# Side-chain swaps in a minibinder against a Chitinimonas acetyltransferase

The target was a GNAT-family acetyltransferase from Chitinimonas, or possibly one domain of it. Its site consisted of a helical surface and neighbouring loops, where charged side chains lay among tyrosines and histidines.

Target sequence: MQEQIQRIQPDQADVLRTLRLQGLEDAPEAFGRRYEEIAARPNRYWAEHVQHYATSQDSATFVLYRNSKPVGMAGAYLEGGRRDHAYICNMWVDPAFRRGGAGARLVDTANRWLAEQGVERINAWVVESNAPALSFYENLGFVREEHKRLMPGNPEVEEVLMVFDTALL

The starting binder had 64 residues and four helices: VDIEFFERLLKYVKKLNLADFTEFEEYAHYLIKNRKDMSTEEIIKILIEDIPELKEPIEEFLKR

The two are predicted to dock like this:
């Protein structure tokens, strides 16, 4: 079983769309309406976003492949272009391929890319009730902070802030 | 392009806590930076067309 992790390429708009929709479908907090909204985004949306994620210093998407099939993704993003406001986002791996630490290697790739951009602190918002996700990030060296928020678009769900120090790389 | 206008718009939309905010913010900054051939009005039109959920919030902001 061959594994590769690569930054998304400018010609992979369909890969971006497919992985994004699979992640929404898999999340208990994903709503039929949210899925439908994202699925309805026009081709220009995906073409422009994939260009951005493929080339920007402020935002990137990394794709996990197994035998050349895209099976996961992780996004890395600087809020407002600020290196002190860096986030991991859109983390998803196809359930069939989660064993063997593939998710950890995907996040490690994203973390290293952010560190190359001069980031010292990497944030991830994680659903507070999602113990497997919390354990996943803790095992990678993220530390749970006291900060909480209501999930954007879903005020019934609370998220906690998890923080990674790039000095650990 | 009117950068101050977009900063006020982004601040307004952020307060609504919409699922689309991160995508909207990134797309707006991307268009402003990379589509210098576009006016403020053209960028707003693209944002609404491509993220239709923002039409009502953006139109409400424009009434201010």
């Amino acid at each position: 079983m061959q594994e590769q992790i690569q930054r998304i390429q400018p010609d992979q708009a369909d890969v971006l769309r497919t992985l994004r929709l699979q992640g929404l479908e898999d999340a208990p907090e994903a709503f039929g309406r949210r899925y439908e909204e994202i699925a309805a985004r026009p081709n220009r949306y995906w073409a422009e976003h994939v260009q951005h994620y493929a080339t920007s210093q402020d935002s990137a998407t990394f794709v996990l492949y197994r035998n050349s099939k895209p099976v996961g993704m992780a996004g890395a993003y600087l809020e407002g272009g600020r290196r002190d406001h860096a986030y991991i986002c859109n983390m998803w791996v196809d359930p069939a391929f989660r064993r063997g630490g593939a998710g950890a290697r995907l996040v490690d790739t994203a973390n290293r890319w952010l560190a190359e951009q001069g980031v010292e602190r990497i944030n991830a918002w994680v659903v507070e009730s999602n113990a497997p996700a919390l354990s996943f990030y803790e095992n990678l060296g993220f530390v749970r902070e006291e900060h909480k928020r209501l999930m954007p678009g879903n005020p019934e769900v609370e998220e906690v802030l998890m923080v990674f120090d790039t000095a650990l790389l | 392009v009117d950068i101050e206008f977009f900063e006020r718009l982004l601040k307004y939309v952020k307060k609504l806590n919409l699922a689309d905010f991160t995508e909207f913010e990134e797309y707006a900054h991307y268009l402003i930076k990379n589509r210098k051939d576009m006016s403020t009005e053209e960028i707003i039109k693209i944002l609404i067309e491509d993220i239709p959920e923002l039409k009502e919030p953006i139109e409400e902001f424009l009434k201010r």

All structures and effects came from computing and comparing modelled interfaces, and none was measured. Each round began from the best design so far, and its swaps were carried forward only if they improved the prediction.

## Round 1: Asn34Gln

Binder Asn34, in helix 2, had no lasting contact with the target. With Asn34Gln, predicted binding came out about equal to that of the starting design. The longer amide found no steady partner either, and the swap was set aside.

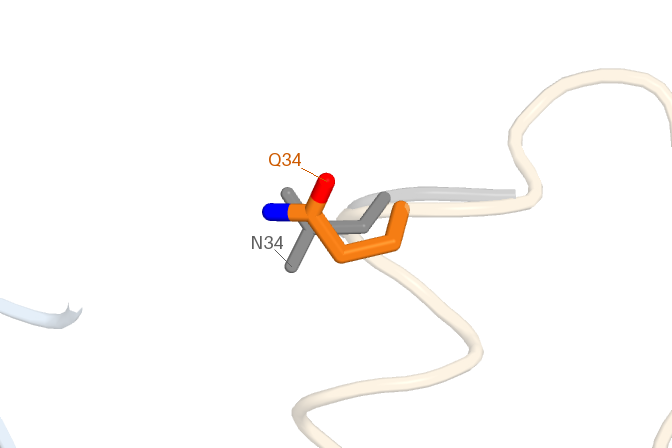
Asn34Gln is shown with the old side chain gray and the new one orange; target residues, blue in other close-ups, were too distant to draw. Each close-up shows one of several predicted models, with close polar atoms joined by dashes; a bond that most other predictions lack is treated as absent in the text.

## Round 2: Asn17Asp, Asp20Asn and Glu53Gln

The binder's loop residue Asn17 hydrogen-bonded to the target backbone at Leu150 and Gly153 and rested against Pro152. Asp20, in helix 2, formed salt bridges with target Arg34 and Arg41. Glu53, in helix 4, also paired with Arg41 and lay against target Glu37.

Once the binder acquired all three swaps, the complex was predicted to be far less stable. Asp17 and Asn20 only grazed the target, while Gln53 hydrogen-bonded to Arg41. Removing two acids from beside the arginines plausibly hurt, but no single swap could be blamed. All were dropped.

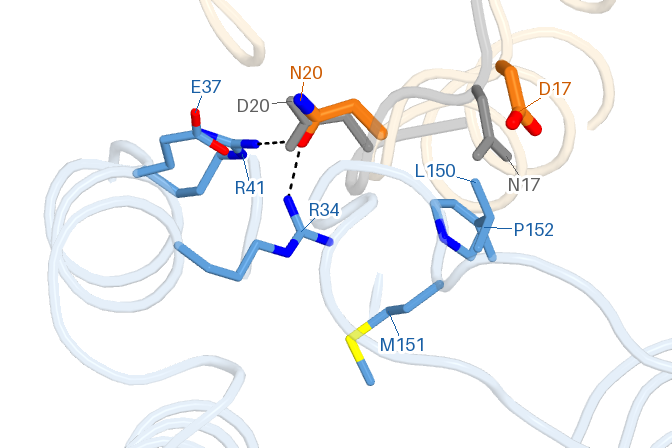
Asp20Asn and Asn17Asp are shown with target Arg34, Glu37, Arg41 and Leu150 to Pro152.

## Round 3: Tyr30Ile

Binder Tyr30, in helix 2, hydrogen-bonded to target Glu48 and leaned on both Glu48 and His52. The Tyr30Ile variant looked, as modelled, like a better binder than the starting design.

Ile30 gave up the hydrogen bond but nestled against target Glu48, His49 and His52, and binder Asn34 now hydrogen-bonded to Glu48. A compact, branched side chain probably let the two helices fit together more closely. The swap was kept.

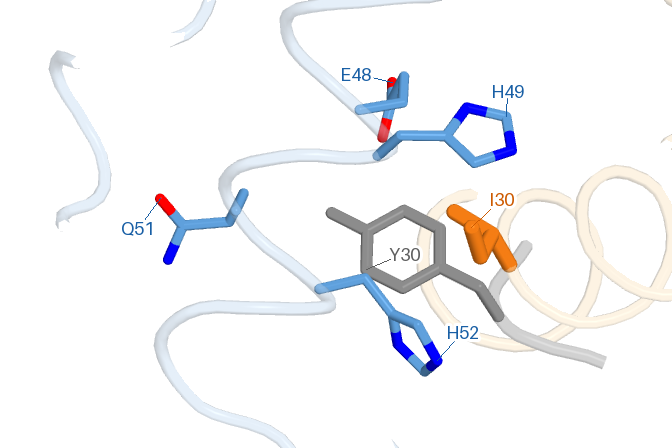
Tyr30Ile is shown with target Glu48, His49, Gln51 and His52.

## Round 4: Pro52Asp

Binder Pro52, at the start of helix 4, only brushed target Arg41. With Pro52Asp made, binding was expected to be comparable to that of the best design so far.

Asp52 made no steady contact. Binder Asn17 lost its hold on the target loop at no evident cost, suggesting that those contacts mattered little. Proline stayed.

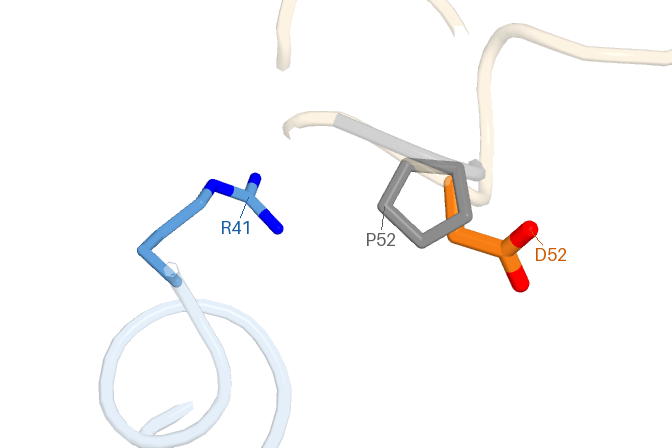
Pro52Asp is shown with target Arg41.

## Round 5: Glu23Lys, Glu26Lys and Tyr27His

All three positions lay in binder helix 2. Glu23 formed salt bridges with target Arg34 and Arg41 and a hydrogen bond with Tyr45. Glu26 hydrogen-bonded to target Tyr53, and Tyr27 lay across target Tyr45, Glu48 and His49.

The predicted interface for the triple swap was far worse than that of the best design so far. The binder could not be placed reliably, so its new contacts were unknown. A lysine facing two arginines would probably be repelled, although this round could not separate the three effects. None was kept.

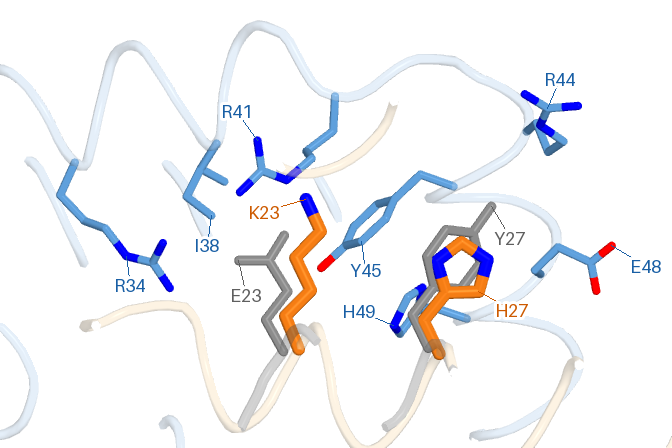
Tyr27His and Glu23Lys are overlaid on the earlier design's pose, near target Arg34, Arg41, Tyr45, Glu48 and His49.

## Round 6: Glu53Arg

Binder Glu53 sat between opposite charges, attracted by target Arg41 but close to target Glu37. With Glu53Arg, computed binding came out about equal to that of the best design so far.

Arg53 paired with Glu37 instead, apparently trading one salt bridge for another of similar worth. Glutamate stayed.

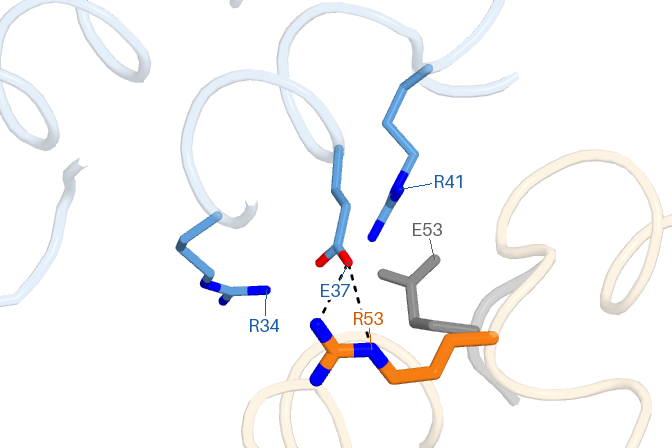
Glu53Arg is shown with target Arg34, Glu37 and Arg41.

## Round 7: Ile51Tyr

Binder Ile51, in the loop between helices 3 and 4, rested on target Arg41 and Tyr45. When the binder took on Ile51Tyr, the modelled complex was far less stable.

Tyr51 touched the same two residues, but binder Glu23 lost its salt bridge to target Arg41 while gaining one to target Arg20, and binder Asn17 lost contacts too. The bulky ring may have disturbed the surrounding network. Isoleucine stayed.

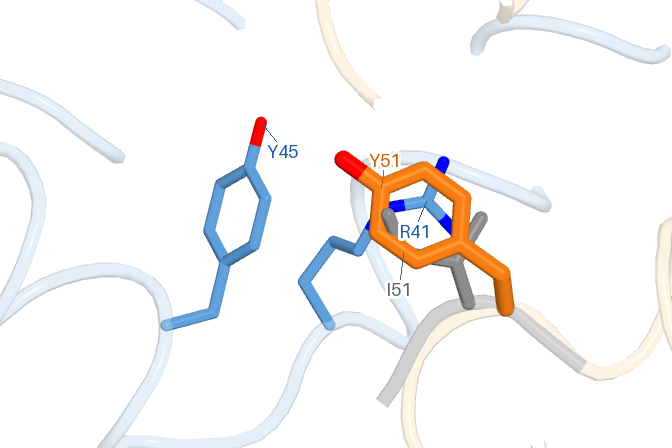
Ile51Tyr is shown with target Arg41 and Tyr45.

## Round 8: Ala19Lys

Binder Ala19, in the loop before helix 2, touched target Arg34 and hydrogen-bonded to it through the backbone. In the prediction, the Ala19Lys variant looked like a better binder than the best design so far.

Lys19 formed a salt bridge with target Glu37 and lay against Gly153, though it also approached the positive charge of target Arg33. Elsewhere, binder Lys33 paired with target Asp58, while binder Asn17 let go of the target loop. Lysine's reach and charge probably outweighed the drawbacks, and it was carried forward with Ile30.

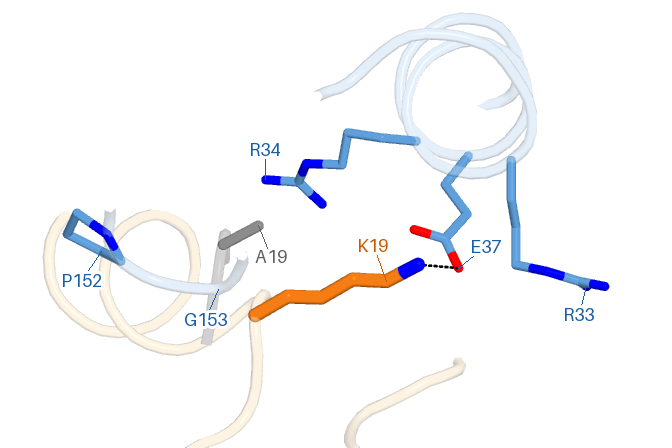
Ala19Lys is shown with target Arg33, Arg34, Glu37, Pro152 and Gly153.

## Round 9: Ile51Tyr

This swap was repeated with Lys19 in place, where binder Ile51 still rested on target Arg41 and Tyr45. With Ile51Tyr made, binding was expected to be poorer.

Tyr51 again kept both neighbours, but this time binder Glu23 lost its hydrogen bond and packing with target Tyr45. Seeing Glu23 disturbed in both backgrounds strengthened the inference that the ring crowded this region. The swap was dropped.

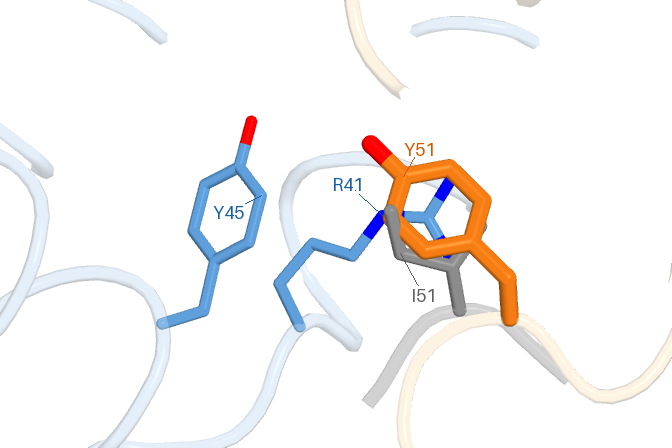
Ile51Tyr is shown beside target Arg41 and Tyr45.

## Round 10: Ile30Asp

Binder Ile30 sat against target Glu48, His49 and His52. The computed interface for Ile30Asp was far worse than that of the best design so far.

Asp30 hydrogen-bonded to His52, but it lost the packing against the other two residues and put a negative charge beside Glu48. Repulsion and lost nonpolar contact probably cost more than one hydrogen bond could repay. Isoleucine stayed.

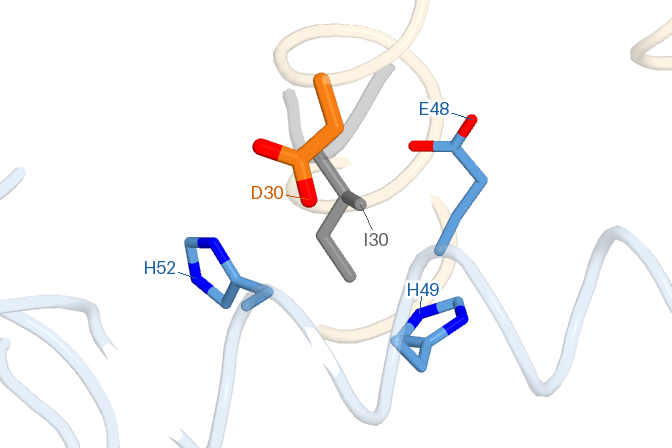
Ile30Asp is shown with target Glu48, His49 and His52.

## Round 11: Lys33Tyr

Binder Lys33, late in helix 2, formed a salt bridge with target Asp58. With Lys33Tyr, predicted binding came out about level with the best design so far.

Tyr33 leaned on target His52 and Ser56, so new packing may have offset the lost charge pair. Lysine stayed.

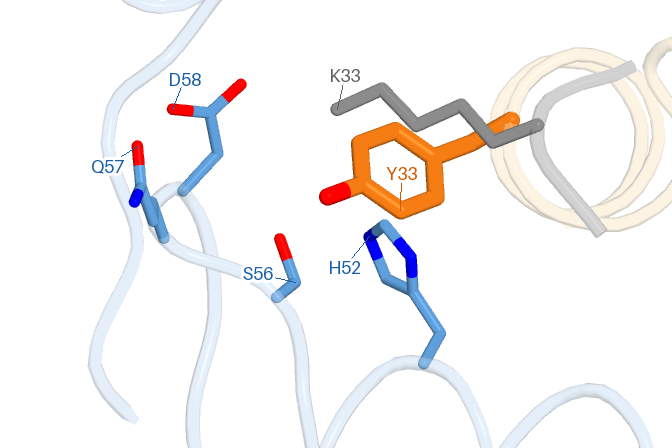
Lys33Tyr is shown with target His52, Ser56, Gln57 and Asp58.

## Round 12: Tyr27Trp

Binder Tyr27 covered target Tyr45, Glu48 and His49. Once the binder acquired Tyr27Trp, the complex was predicted to be about as stable as before.

Trp27 kept those contacts and reached target Arg44, but binder Lys19, Leu31 and Lys33 each lost a contact. The larger ring seemed to fit without a net benefit, so tyrosine stayed.

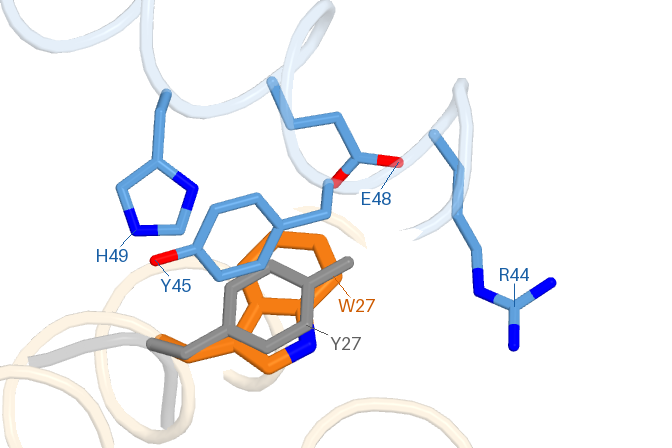
Tyr27Trp is shown with target Arg44, Tyr45, Glu48 and His49.

## Round 13: Arg35His

Binder Arg35, in the loop after helix 2, formed a salt bridge with target Glu48. The modelled Arg35His variant looked like neither a better nor a worse binder than the best design so far.

His35 hydrogen-bonded to Glu48 and lay against it, apparently an adequate substitute. Arginine stayed.

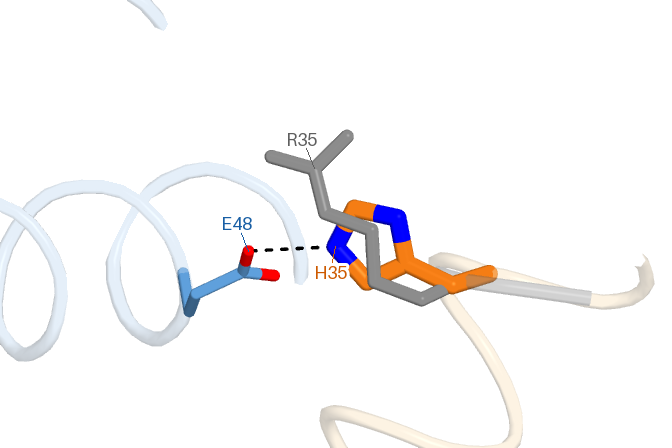
Arg35His is shown with target Glu48.

## Round 14: Ile3Val, Asp20Thr and Asn34Gln

Binder Ile3, in helix 1, had no steady target contact. Binder Asp20 paired with target Arg34 but lay near the like charge of Glu37, and binder Asn34 hydrogen-bonded to the side chain and backbone of target Glu48. With all three swaps made, binding was expected to be better.

Val3 still had no steady partner. Thr20 held Arg34 by a hydrogen bond without presenting a charge to Glu37. Gln34 kept both bonds to Glu48, added one to the backbone of target His52, and touched target Gln51 and His52.

Less repulsion, longer reach or both could explain the gain, but no swap was isolated here. Asn34Gln alone had been neutral in round 1, before position 34 engaged the target. All three were kept.

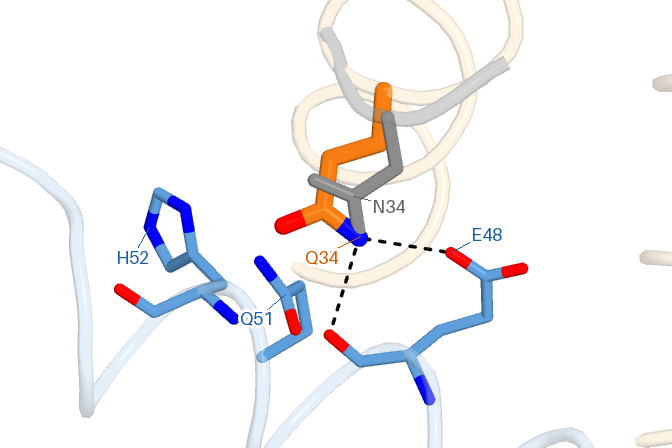
Asn34Gln is shown with target Glu48, Gln51 and His52.

## Round 15: Glu49Pro

Binder Glu49, in helix 3, formed a salt bridge with target Arg44. The predicted interface for Glu49Pro was worse than that of the best design so far.

Pro49 scarcely reached Arg44. The lost charge pair was a likely cause, and proline, which lacks a backbone amide hydrogen, may also have strained the helix. Glutamate stayed.

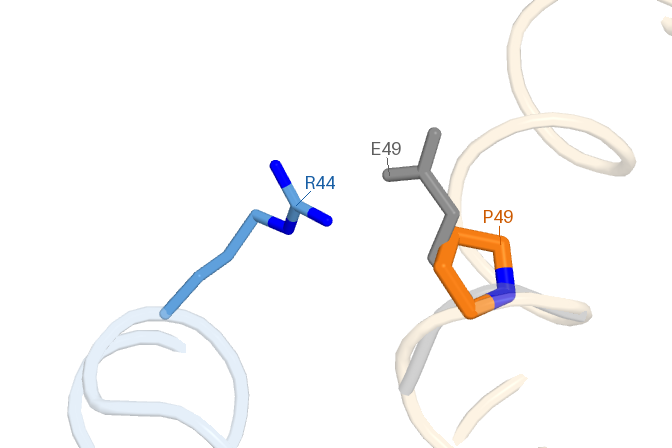
Glu49Pro is shown with target Arg44.

## Round 16: Tyr12Phe

Binder Tyr12, in helix 1, made no lasting target contact. With Tyr12Phe, computed binding came out about equal to that of the best design so far. Phe12 made none either, so the hydroxyl seemed unimportant to the interface. Tyrosine stayed.

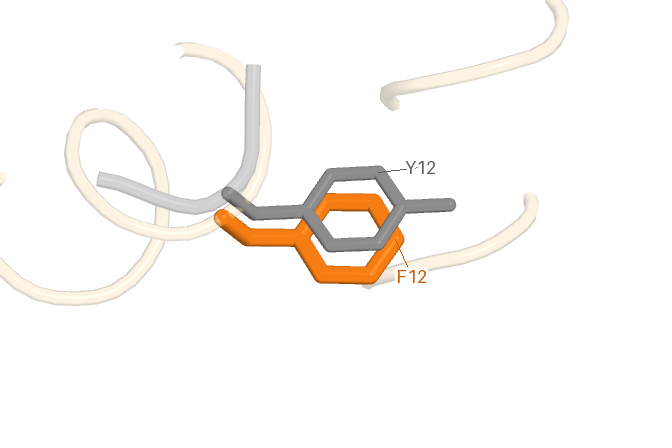
Tyr12Phe is shown with no target residue near enough to draw.

## Round 17: Glu23Ala

Binder Glu23 bridged target Arg34 and Arg41, and both touched and hydrogen-bonded to Tyr45. When the binder took on Glu23Ala, the modelled complex was less stable.

Ala23 merely grazed Tyr45, and no other contacts shifted. This single swap pointed to the value of the glutamate's own interactions, which round 5 could not establish. Glutamate stayed.

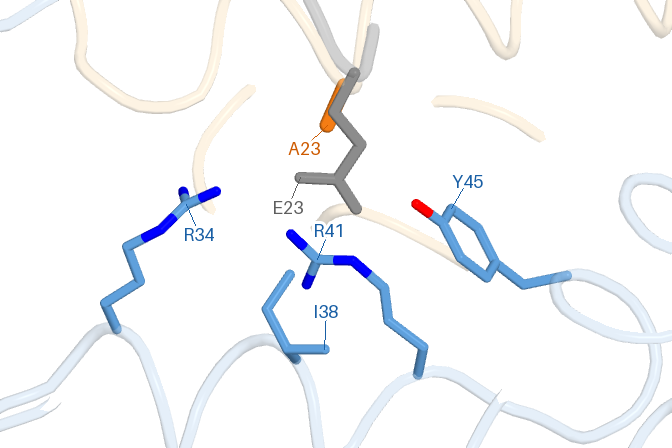
Glu23Ala is shown with target Arg34, Ile38, Arg41 and Tyr45.

## Round 18: Glu56Lys

Binder Glu56, in helix 4, had no regular partner on the target. In the prediction, the Glu56Lys variant looked no better or worse than the best design so far. Lys56 also found none, and was probably too remote for its charge to matter. It was not kept.

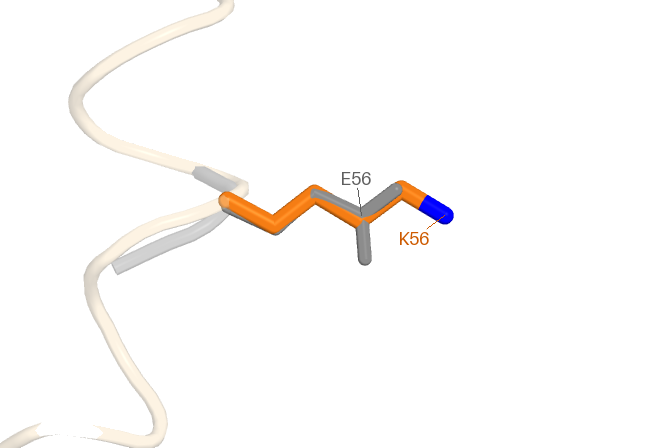
Glu56Lys is shown with no target residue close enough to appear.

## Round 19: Arg35His

Binder Arg35, now next to Gln34, lay against target Glu48 and formed a salt bridge with it. With Arg35His made, binding was expected to be comparable.

His35 again touched and hydrogen-bonded to Glu48, and binder Lys33 regained its pairing with target Asp58. A salt bridge at position 35 seemed optional, and arginine stayed.

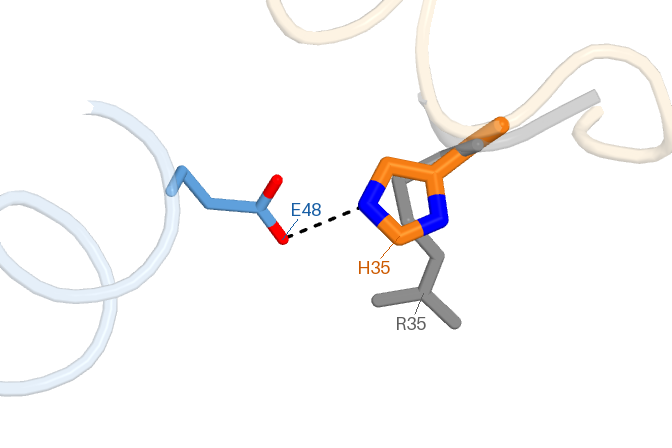
Arg35His is shown beside target Glu48.

## The final design

The best design overall came from round 14 and carried Ile3Val, Ala19Lys, Asp20Thr, Tyr30Ile and Asn34Gln. It was predicted to bind far better than the starting design, with a confidently modelled interface.

Final sequence: VDVEFFERLLKYVKKLNLKTFTEFEEYAHILIKQRKDMSTEEIIKILIEDIPELKEPIEEFLKR

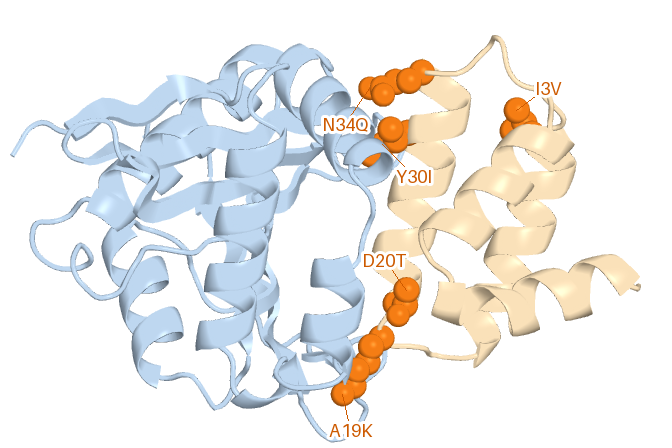
The whole final complex is shown with the target pale blue, the binder pale orange and the side chains that differ from the start as orange spheres.

## What this target wants from a binder

The predictions favored an interface carried mainly by binder helix 2. Near one end, they favored glutamate at position 23, facing target Arg34, Arg41 and Tyr45. Further along, they preferred compact, nonpolar isoleucine at position 30, against target Glu48, His49 and His52. Between these, tyrosine or tryptophan served at position 27, while binder Glu26, never changed alone, held target Tyr53.

Around that core, the predictions favored lysine at binder position 19, although only its contact with target Gly153 persisted in the final design. Threonine at 20 and glutamine at 34 were favored as part of a set with valine at 3. Glutamate at 49 suited target Arg44, and isoleucine at 51 suited the space beside target Arg41. Binder positions 12, 33, 35, 52, 53 and 56 tolerated the alternatives tried.

The changes to avoid, by these predictions, were alanine at 23, aspartate at 30, proline at 49 and bulky tyrosine at 51, along with the combined swaps that neutralized or reversed two target-facing acids at once.